# Fitting a minibinder to a halobacterial ArsR family regulator

A protein surface rich in charged and polar side chains is awkward to bind. Those groups are already well served by water, so a partner that covers them has to replace their hydrogen bonds while finding enough nonpolar surface to make association worthwhile. That was the problem posed by this target, an ArsR family transcriptional regulator from Halobacteria, whose sequence here may represent just one domain.

Target sequence: MGDSEDSDDERDDTGKFTEKYPASAFLDALRNLGGAAGTADVADEIGCPQRTAYHRLSNLRDDGQIDSRQVGGAMLWVVENGG

The 94-residue starting minibinder: SERLTVRFKDGTEVTLEARPSPALGEDALTRADLEALAREIERRASAKAAQAVLDFVRANANEKGEIMIYKAHAYLYSLANDPELGRPFSVRLQ

Predicted structure:
Amino acid sequence: MGDSEDSDDERDDTGKFTEKYPASAFLDALRNLGGAAGTADVADEIGCPQRTAYHRLSNLRDDGQIDSRQVGGAMLWVVENGG
Amino acid sequence: SERLTVRFKDGTEVTLEARPSPALGEDALTRADLEALAREIERRASAKAAQAVLDFVRANANEKGEIMIYKAHAYLYSLANDPELGRPFSVRLQ
């Protein structure tokens, strides 16, 4: 009886047929939140679990599409300037 | 089931295994794990980075000595990429 609440996007390539939380949604959420936001705020904006938001935002950062900053001990995700 | 791995320039890796925390509702690392990691950071990379980890643990651990793994990873990532520390290690989350 596992509580495997992995999101729809845990599938590798098989996730392309239906993507509940596409990467563009996270970029849009950051822009809607003013260009910088913490993981909890992004998760609330999208309506997804924090672990989903953290992994997706981390992938976007690793791909070079967003950055992250520590401000006062809190981590903020930051969209690239240009939007 | 999530793991956090720090890799030093000498090729040594330290892996911390998170466990579910009822108090946090998320996977957590312990104060003891992060303090042991700080000792390795001090030995192999940077005393400043090690002290930053200790300060982070002191400020963020709950009553049971737990810190949400995502918060720990985010902080270690910022140290790994801090220009003043010269990229003292890398960190990844599995």

All structures and binding effects below were computed, and none should be taken as a laboratory measurement. Each design added mutations to the best binder so far, called the working design, and was compared with it. The starting binder filled that role initially, although it could not be placed on the target with any confidence.

## The binder's helices and strand 4

Design 1 made A74D+Y77A, both in helix 3 of the binder, and predicted affinity was lower. The pair added a negative charge and removed an aromatic ring, a change that would generally make a helix face less suited to burial. Neither version had a reliable binding position, however, so no particular contact could be blamed.

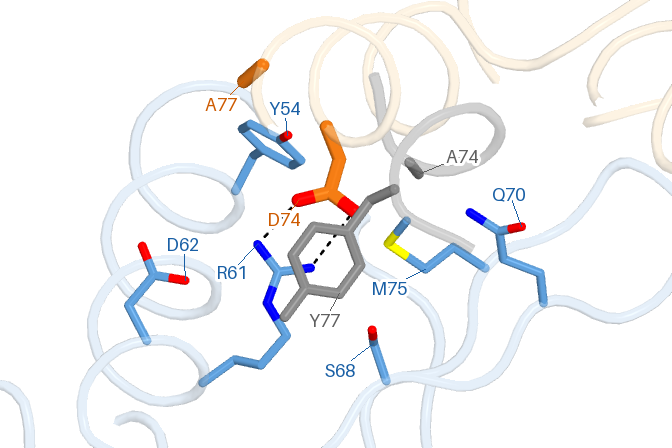
A74D+Y77A with target Y54, R61, D62 and M75; in the close-ups, old side chains are gray, new ones orange and target residues blue. Here and below, any dashes link polar atoms that lie close in one sampled model; only those that persist from model to model count as bonds in the text.

Design 2, E2D+E26V, was disfavored by the calculation. It shortened an acidic side chain in the loop at the binder's N-terminus and replaced another, in strand 4, with a branched hydrophobe. The docking remained uncertain, leaving no contacts to explain the result.

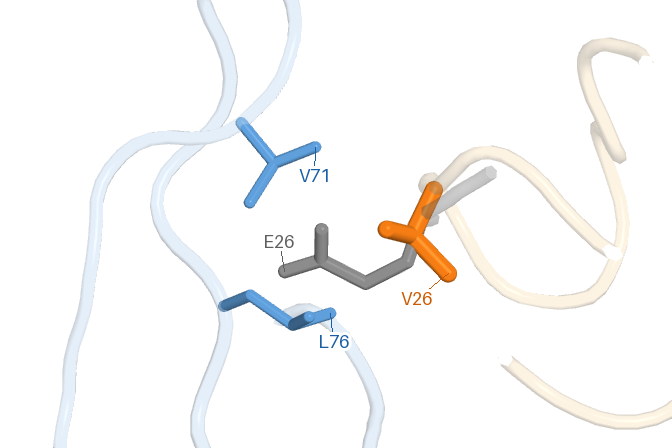
E26V with target V71 and L76, with the old binder superimposed on the new pose.

With A52F+S78N in design 3, the modelled interaction got weaker. Helix 2 gained a bulky ring and helix 3 an amide, but the binder still had no well-defined place on the target, so the cause was unclear.

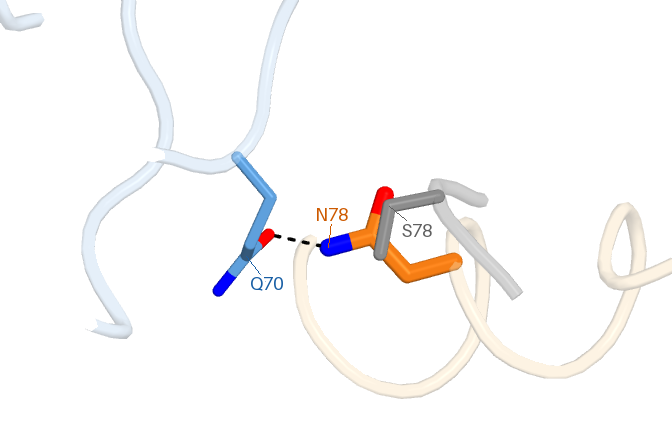
S78N shown with target Q70.

Design 4 combined E26V+Y77W and had lower predicted affinity. Tryptophan offered a larger aromatic surface on helix 3, yet this pair also produced no dependable complex. The starting sequence remained the working design.

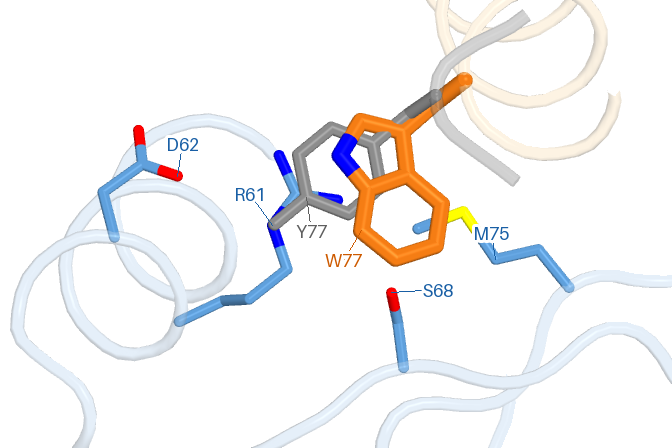
Y77W shown with target R61, D62, S68 and M75.

Design 5 introduced E26A+A74M, and the modelled interaction got stronger. The binder now had a confident placement. Its new M74 packed against target Y54, S68, M75, L76 and W77, and hydrogen-bonded to Y54 through its backbone. Methionine is long, flexible and nonpolar, so it could plausibly fill an uneven surface between the target's helix and strands that alanine could not reach.

Binder A26 made no lasting contact with the target. That made M74 the more obvious explanation, although an indirect benefit from removing the glutamate could not be excluded. Both mutations were carried into the working design.

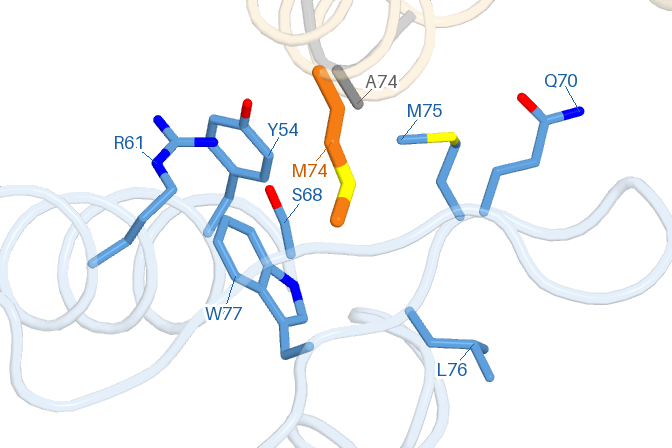
A74M shown with target Y54, S68, M75, L76 and W77.

## The target's R51 and Y54 face

Design 6, E2R+Y77Q, had much lower predicted affinity. In the working design, binder E2 formed a salt bridge with target R51 and a hydrogen bond with H55, while binder Y77 lay against target R61. After the mutations, the binding position could no longer be established. Arginine would put like charges together at R51, and glutamine would remove the flat ring beside R61. Either could have contributed.

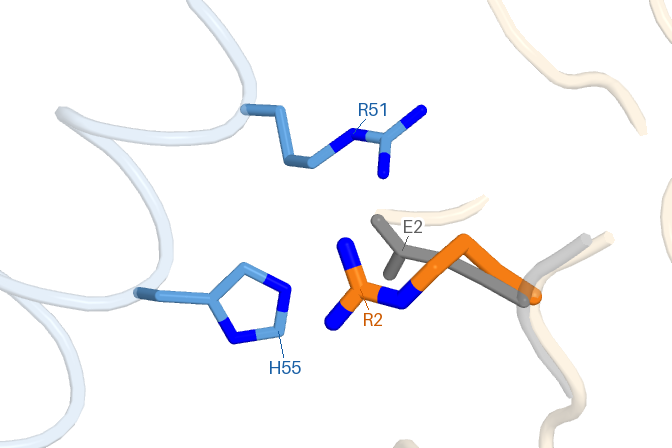
E2R with target R51 and H55, overlaid on the working design's pose.

The calculation strongly disfavored design 7, M74F+L93Y. Binder M74 had been nestled among target Y54 and the nearby strand residues, and L93, in binder strand 6, had rested on target Y54 and H55. With both replaced by aromatic residues, there was no reliable docking. The larger, stiffer side chains may have fitted poorly where methionine and leucine had sat, though the pair did not reveal which mattered more.

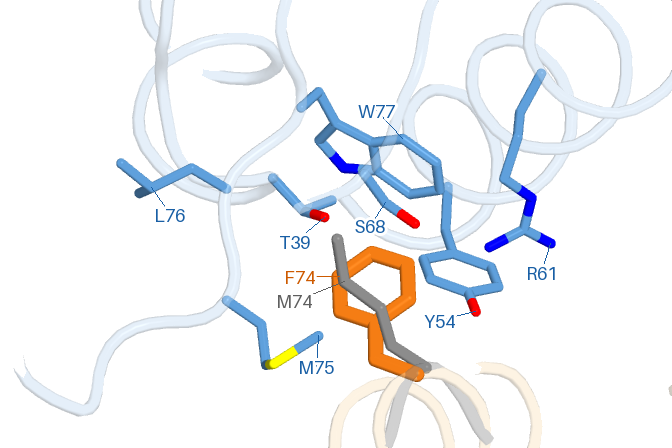
M74F with target Y54, M75, L76 and W77, overlaid on the working design's pose.

For design 8, E2H+M68F, the modelled interaction was far weaker. Histidine lacked the negative charge that binder E2 had presented to target R51. Binder M68, in strand 5, had only grazed target Q50, and phenylalanine put a rigid ring at that margin. The resulting complex was too uncertain to tell a lost charge pair from a problem of bulk.

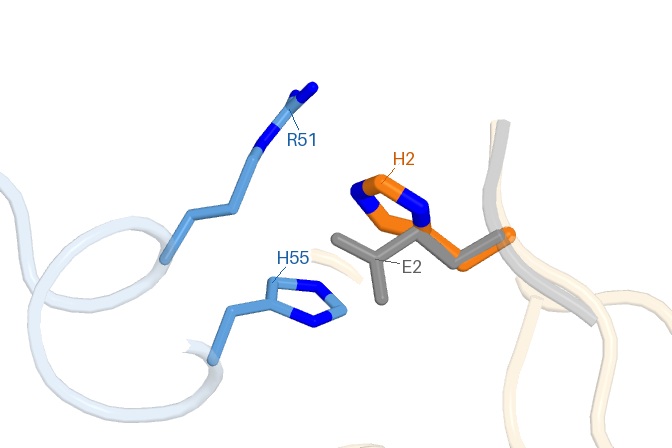
E2H with target R51 and H55, overlaid on the working design's pose.

Design 9 carried M74D+L93T, and predicted affinity fell sharply. Both binder positions had packed against target Y54, and both became shorter and more polar, leaving no trustworthy placement. Aspartate seemed particularly ill-suited to position 74, where it would have to shed water to sit among largely nonpolar neighbors.

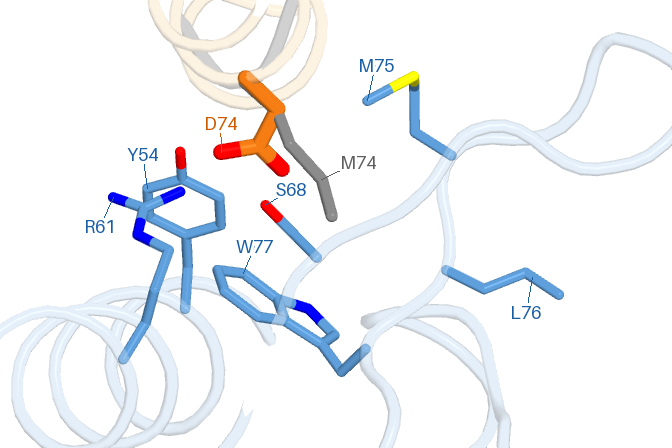
M74D with target Y54, M75, L76 and W77, overlaid on the working design's pose.

## Helix 3 and the contacts around it

Design 10, A45G+K71N, was strongly favored by the calculation. Binder K71 had made no persistent target contact, whereas N71 packed against target M75. The shorter, neutral amide may have let helix 3 settle closer to that strand. Position 45, in a binder loop, stayed out of the interface as either alanine or glycine, so any effect there was presumably indirect. The two mutations were not tested separately.

Contacts shifted elsewhere too. Binder F56 gained packing against target M75, and binder Y70 against target Q50, while binder E2 and L93 both lost their contacts with target H55. That suggested a readjustment of the interface in which H55 was dispensable. This became the working design.

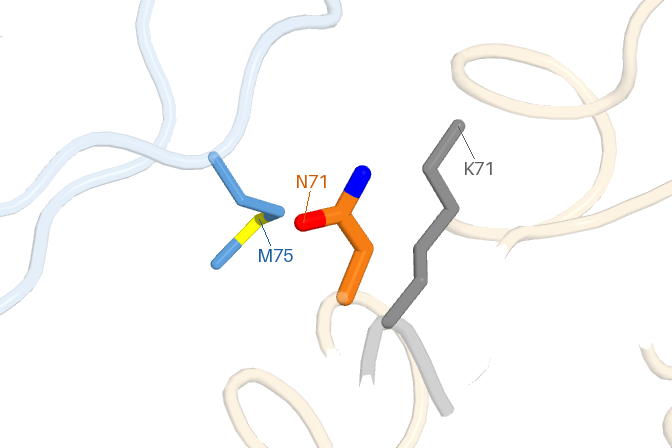
K71N shown with target M75.

E2K+L24Q made the modelled interaction much weaker in design 11. Binder E2 had still been paired with target R51, and loop residue L24 had just brushed target Q50. The variant had no convincing bound arrangement. As with E2R, repulsion from R51 was a reasonable suspect, but the more polar side chain at position 24 could also have played a part.

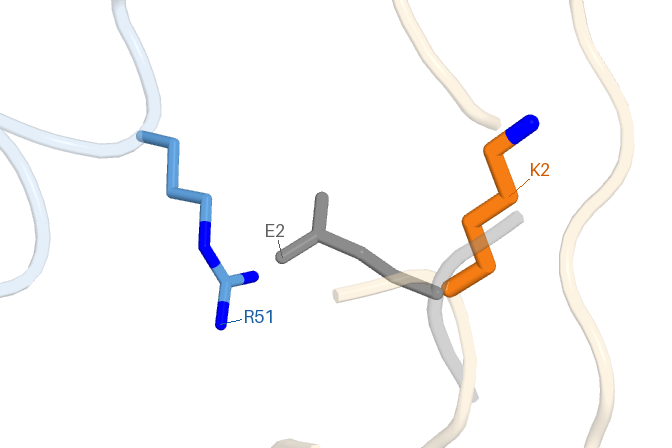
E2K with target R51, overlaid on the working design's pose.

Design 12 tried Y77E+L93I, and predicted affinity was lower. Binder Y77 had packed against target R61 and hydrogen-bonded to D62; E77 made a salt bridge with R61 instead. Binder L93 had packed on target Y54, whereas I93 only skimmed H55. Binder Y70 also lost its backbone hydrogen bond to target Y54, and binder M74 lost contact with target S68.

The new salt bridge therefore did not make up for the rest. Tyrosine could serve both members of the target's R61 and D62 pair, while glutamate would attract one and repel the other. Still, the isoleucine may have accounted for some or all of the decline.

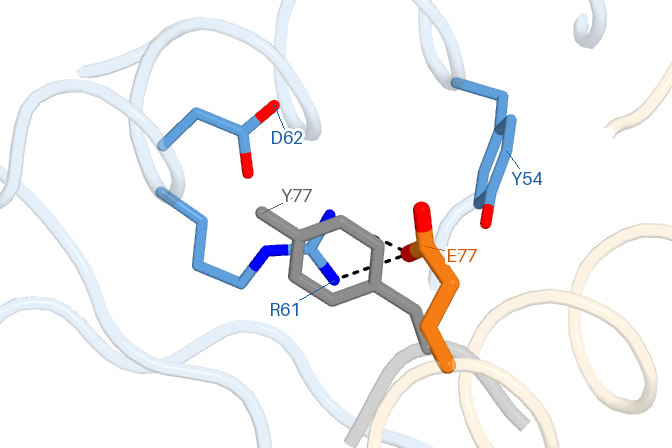
Y77E shown with target Y54, R61 and D62.

Design 13, H73W+M74K, was heavily disfavored by the calculation. Binder H73 had both packed against and hydrogen-bonded to target Y54, right beside the cluster surrounding binder M74. The mutations left the docking unresolved. Tryptophan may have been too large for the histidine's place, and lysine, though similar to methionine in reach, would bring a charge into a mostly nonpolar patch.

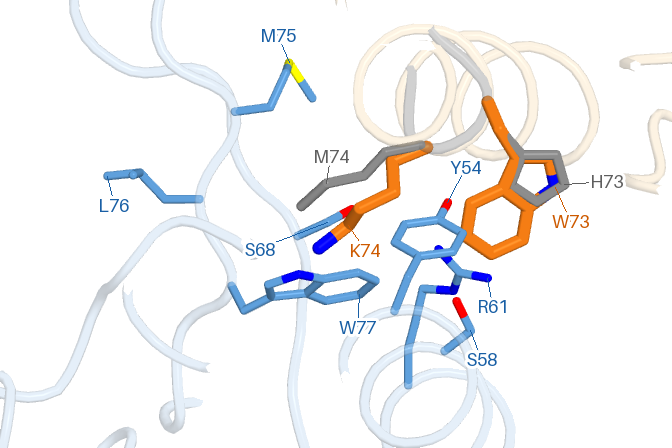
H73W+M74K with target Y54, R61, M75 and W77, overlaid on the working design's pose.

In design 14, Y70M+Y77Q, predicted affinity dropped steeply. Binder Y70 had spread across target Q50, R51 and Y54, with a backbone hydrogen bond to Y54, while binder Y77 had engaged target R61 and D62. Without these two rings, the binder had no dependable position. Flexible side chains probably could not reproduce the broad surfaces that the tyrosines had offered on either side of M74.

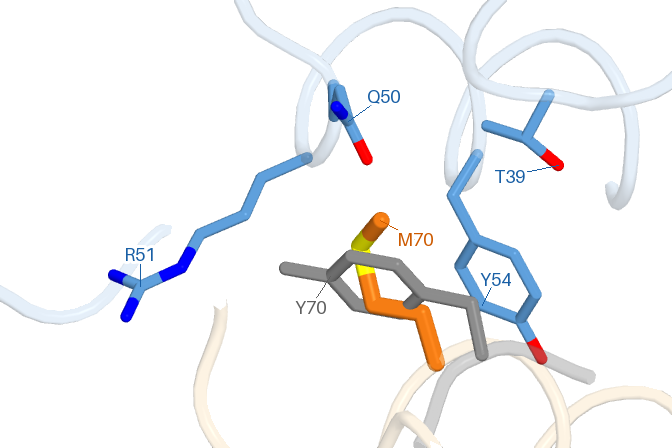
Y70M shown with target Q50, R51 and Y54.

The modelled interaction was also far weaker for design 15, N71K+M74D. It restored lysine where binder N71 had touched target M75 and again put aspartate in place of binder M74's extensive packing. No reliable complex emerged. Since K71 had been compatible with confident docking in design 5, the aspartate was the likelier cause of that loss.

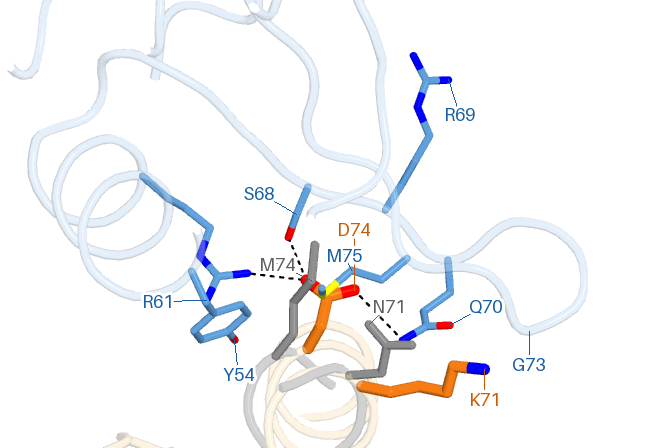
N71K+M74D shown with target Y54, S68, Q70 and M75.

## Around target Q50 and Y54

Design 16 paired Y70H+L93Y and had far lower predicted affinity. Both original binder residues had packed against target Y54, with Y70 also covering Q50 and R51, and the variant could not be positioned confidently. Histidine offered a smaller, more polar ring, while tyrosine added bulk at position 93. L93Y had now appeared in two strongly disfavored designs, though never alone.

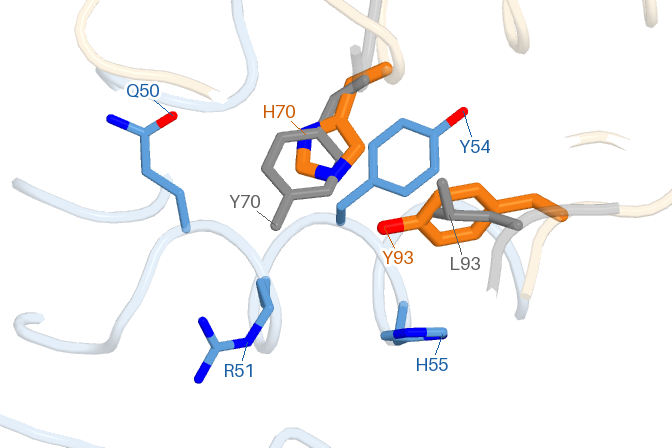
Y70H+L93Y shown with target Q50, R51, Y54 and H55.

The calculation disfavored design 17, A59D+Y70F. Binder F70 kept the tyrosine's packing on target Q50, R51 and Y54, along with the backbone hydrogen bond. In helix 2, binder D59 made only glancing contact with target Q70 and G73, as alanine had. The one loss was binder M74's packing against target Y54. The contacts did not show whether the missing hydroxyl or the added charge was responsible, but a phenyl ring was evidently enough to preserve the modelled contacts at position 70.

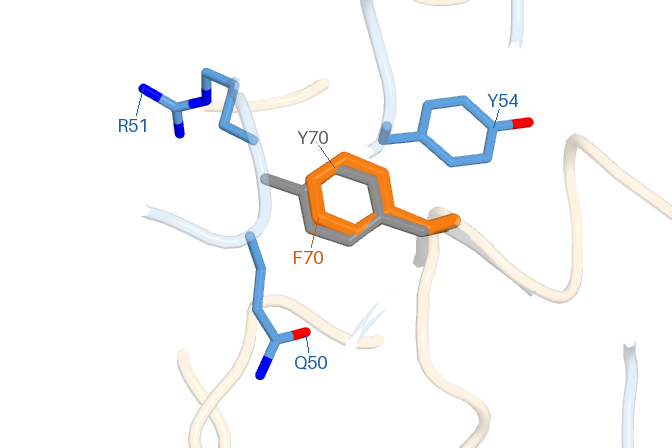
Y70F shown with target Q50, R51 and Y54.

With A28V+M68V in design 18, predicted affinity was higher. Binder position 28 had no stable target contact before or after, and V68 merely grazed target Q50, as M68 had. Binder Y70 actually lost its backbone hydrogen bond to target Y54, so these contacts did not explain the gain. Both mutations lay in strands, which valine tends to favor, and they may have helped support the binder's fold. Both were kept in the working design.

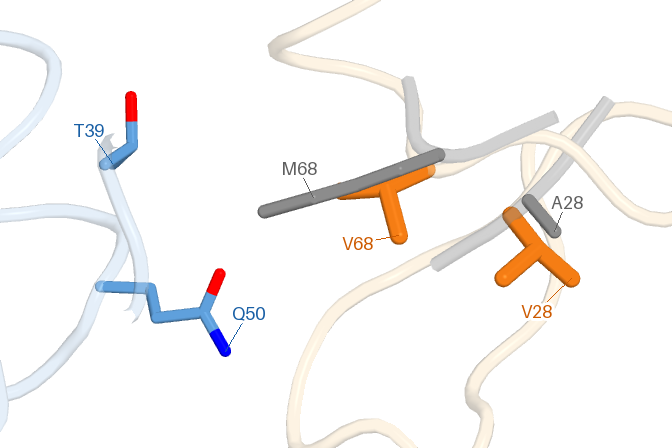
A28V+M68V shown with target T39 and Q50.

Design 19, L24K+M74S, made the modelled interaction much weaker. Binder L24 had by then formed a backbone hydrogen bond to target Q50, and binder M74 still occupied its cluster around target Y54, M75 and W77. The variant had no clear binding position. Lysine could in principle retain a backbone bond, though it might disturb the loop, whereas serine was too short to replace methionine's packing.

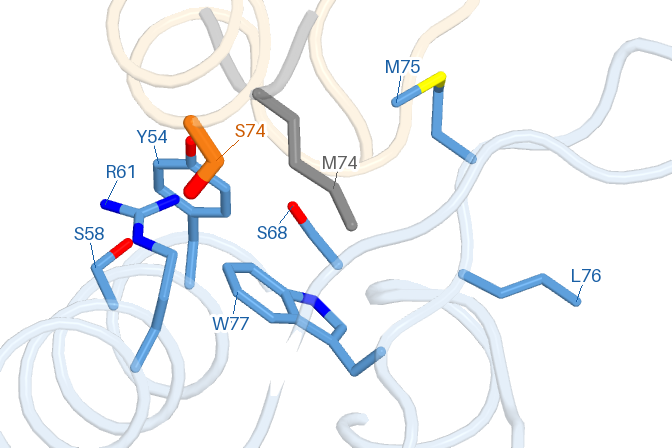
M74S with target Y54, M75, L76 and W77, overlaid on the working design's pose.

## The interface as a whole

The best binder overall was design 18, carrying E26A+A28V+A45G+M68V+K71N+A74M. It had a confidently modelled interface and far higher predicted affinity than the starting binder.

Its sequence: SERLTVRFKDGTEVTLEARPSPALGADVLTRADLEALAREIERRGSAKAAQAVLDFVRANANEKGEIVIYNAHMYLYSLANDPELGRPFSVRLQ

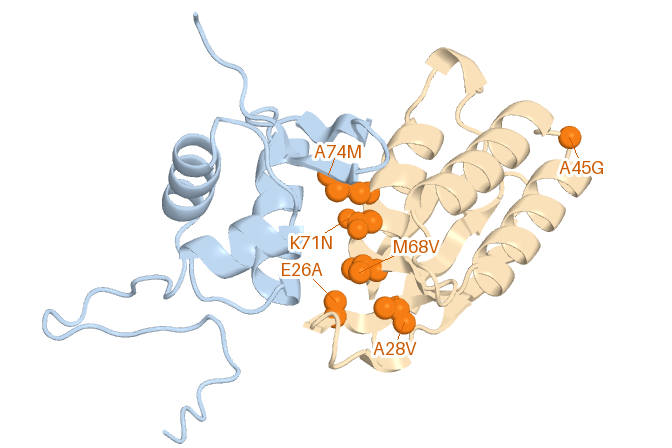
The whole final complex, with the target pale blue, the binder pale orange and side chains that differ from the start shown as orange spheres.

The predictions favored an interface built on binder helix 3, with a long, flexible, uncharged side chain at position 74. Methionine there reached target Y54, S68, M75, L76 and W77. Designs with aspartate, lysine, serine or phenylalanine in its place were all disfavored, although each carried a second mutation.

Around that center, the calculations favored tyrosine at binder position 70, across target Q50, R51 and Y54, and at position 77, where the ring met target R61 and a hydrogen bond reached D62. Binder H73 and L93 completed the packing around target Y54, with H73 adding a hydrogen bond. Target M75 was covered by binder F56, Y75 and the small, neutral N71.

At the edges, the favored binder had backbone hydrogen bonds from L24 and G25 to target Q50, and a hydrogen bond from N60 to the backbone of target G73. Binder E2 stayed against target R51, although the final model showed packing there rather than a salt bridge.

On these predictions, the changes to avoid were a positive charge facing target R51, a charged, very short or rigid side chain at binder position 74, loss of the tyrosines at 70 and 77, and extra bulk at 73 or 93. The modelled target was best served by close nonpolar packing around its Y54 and M75, with polar partners placed around the rim.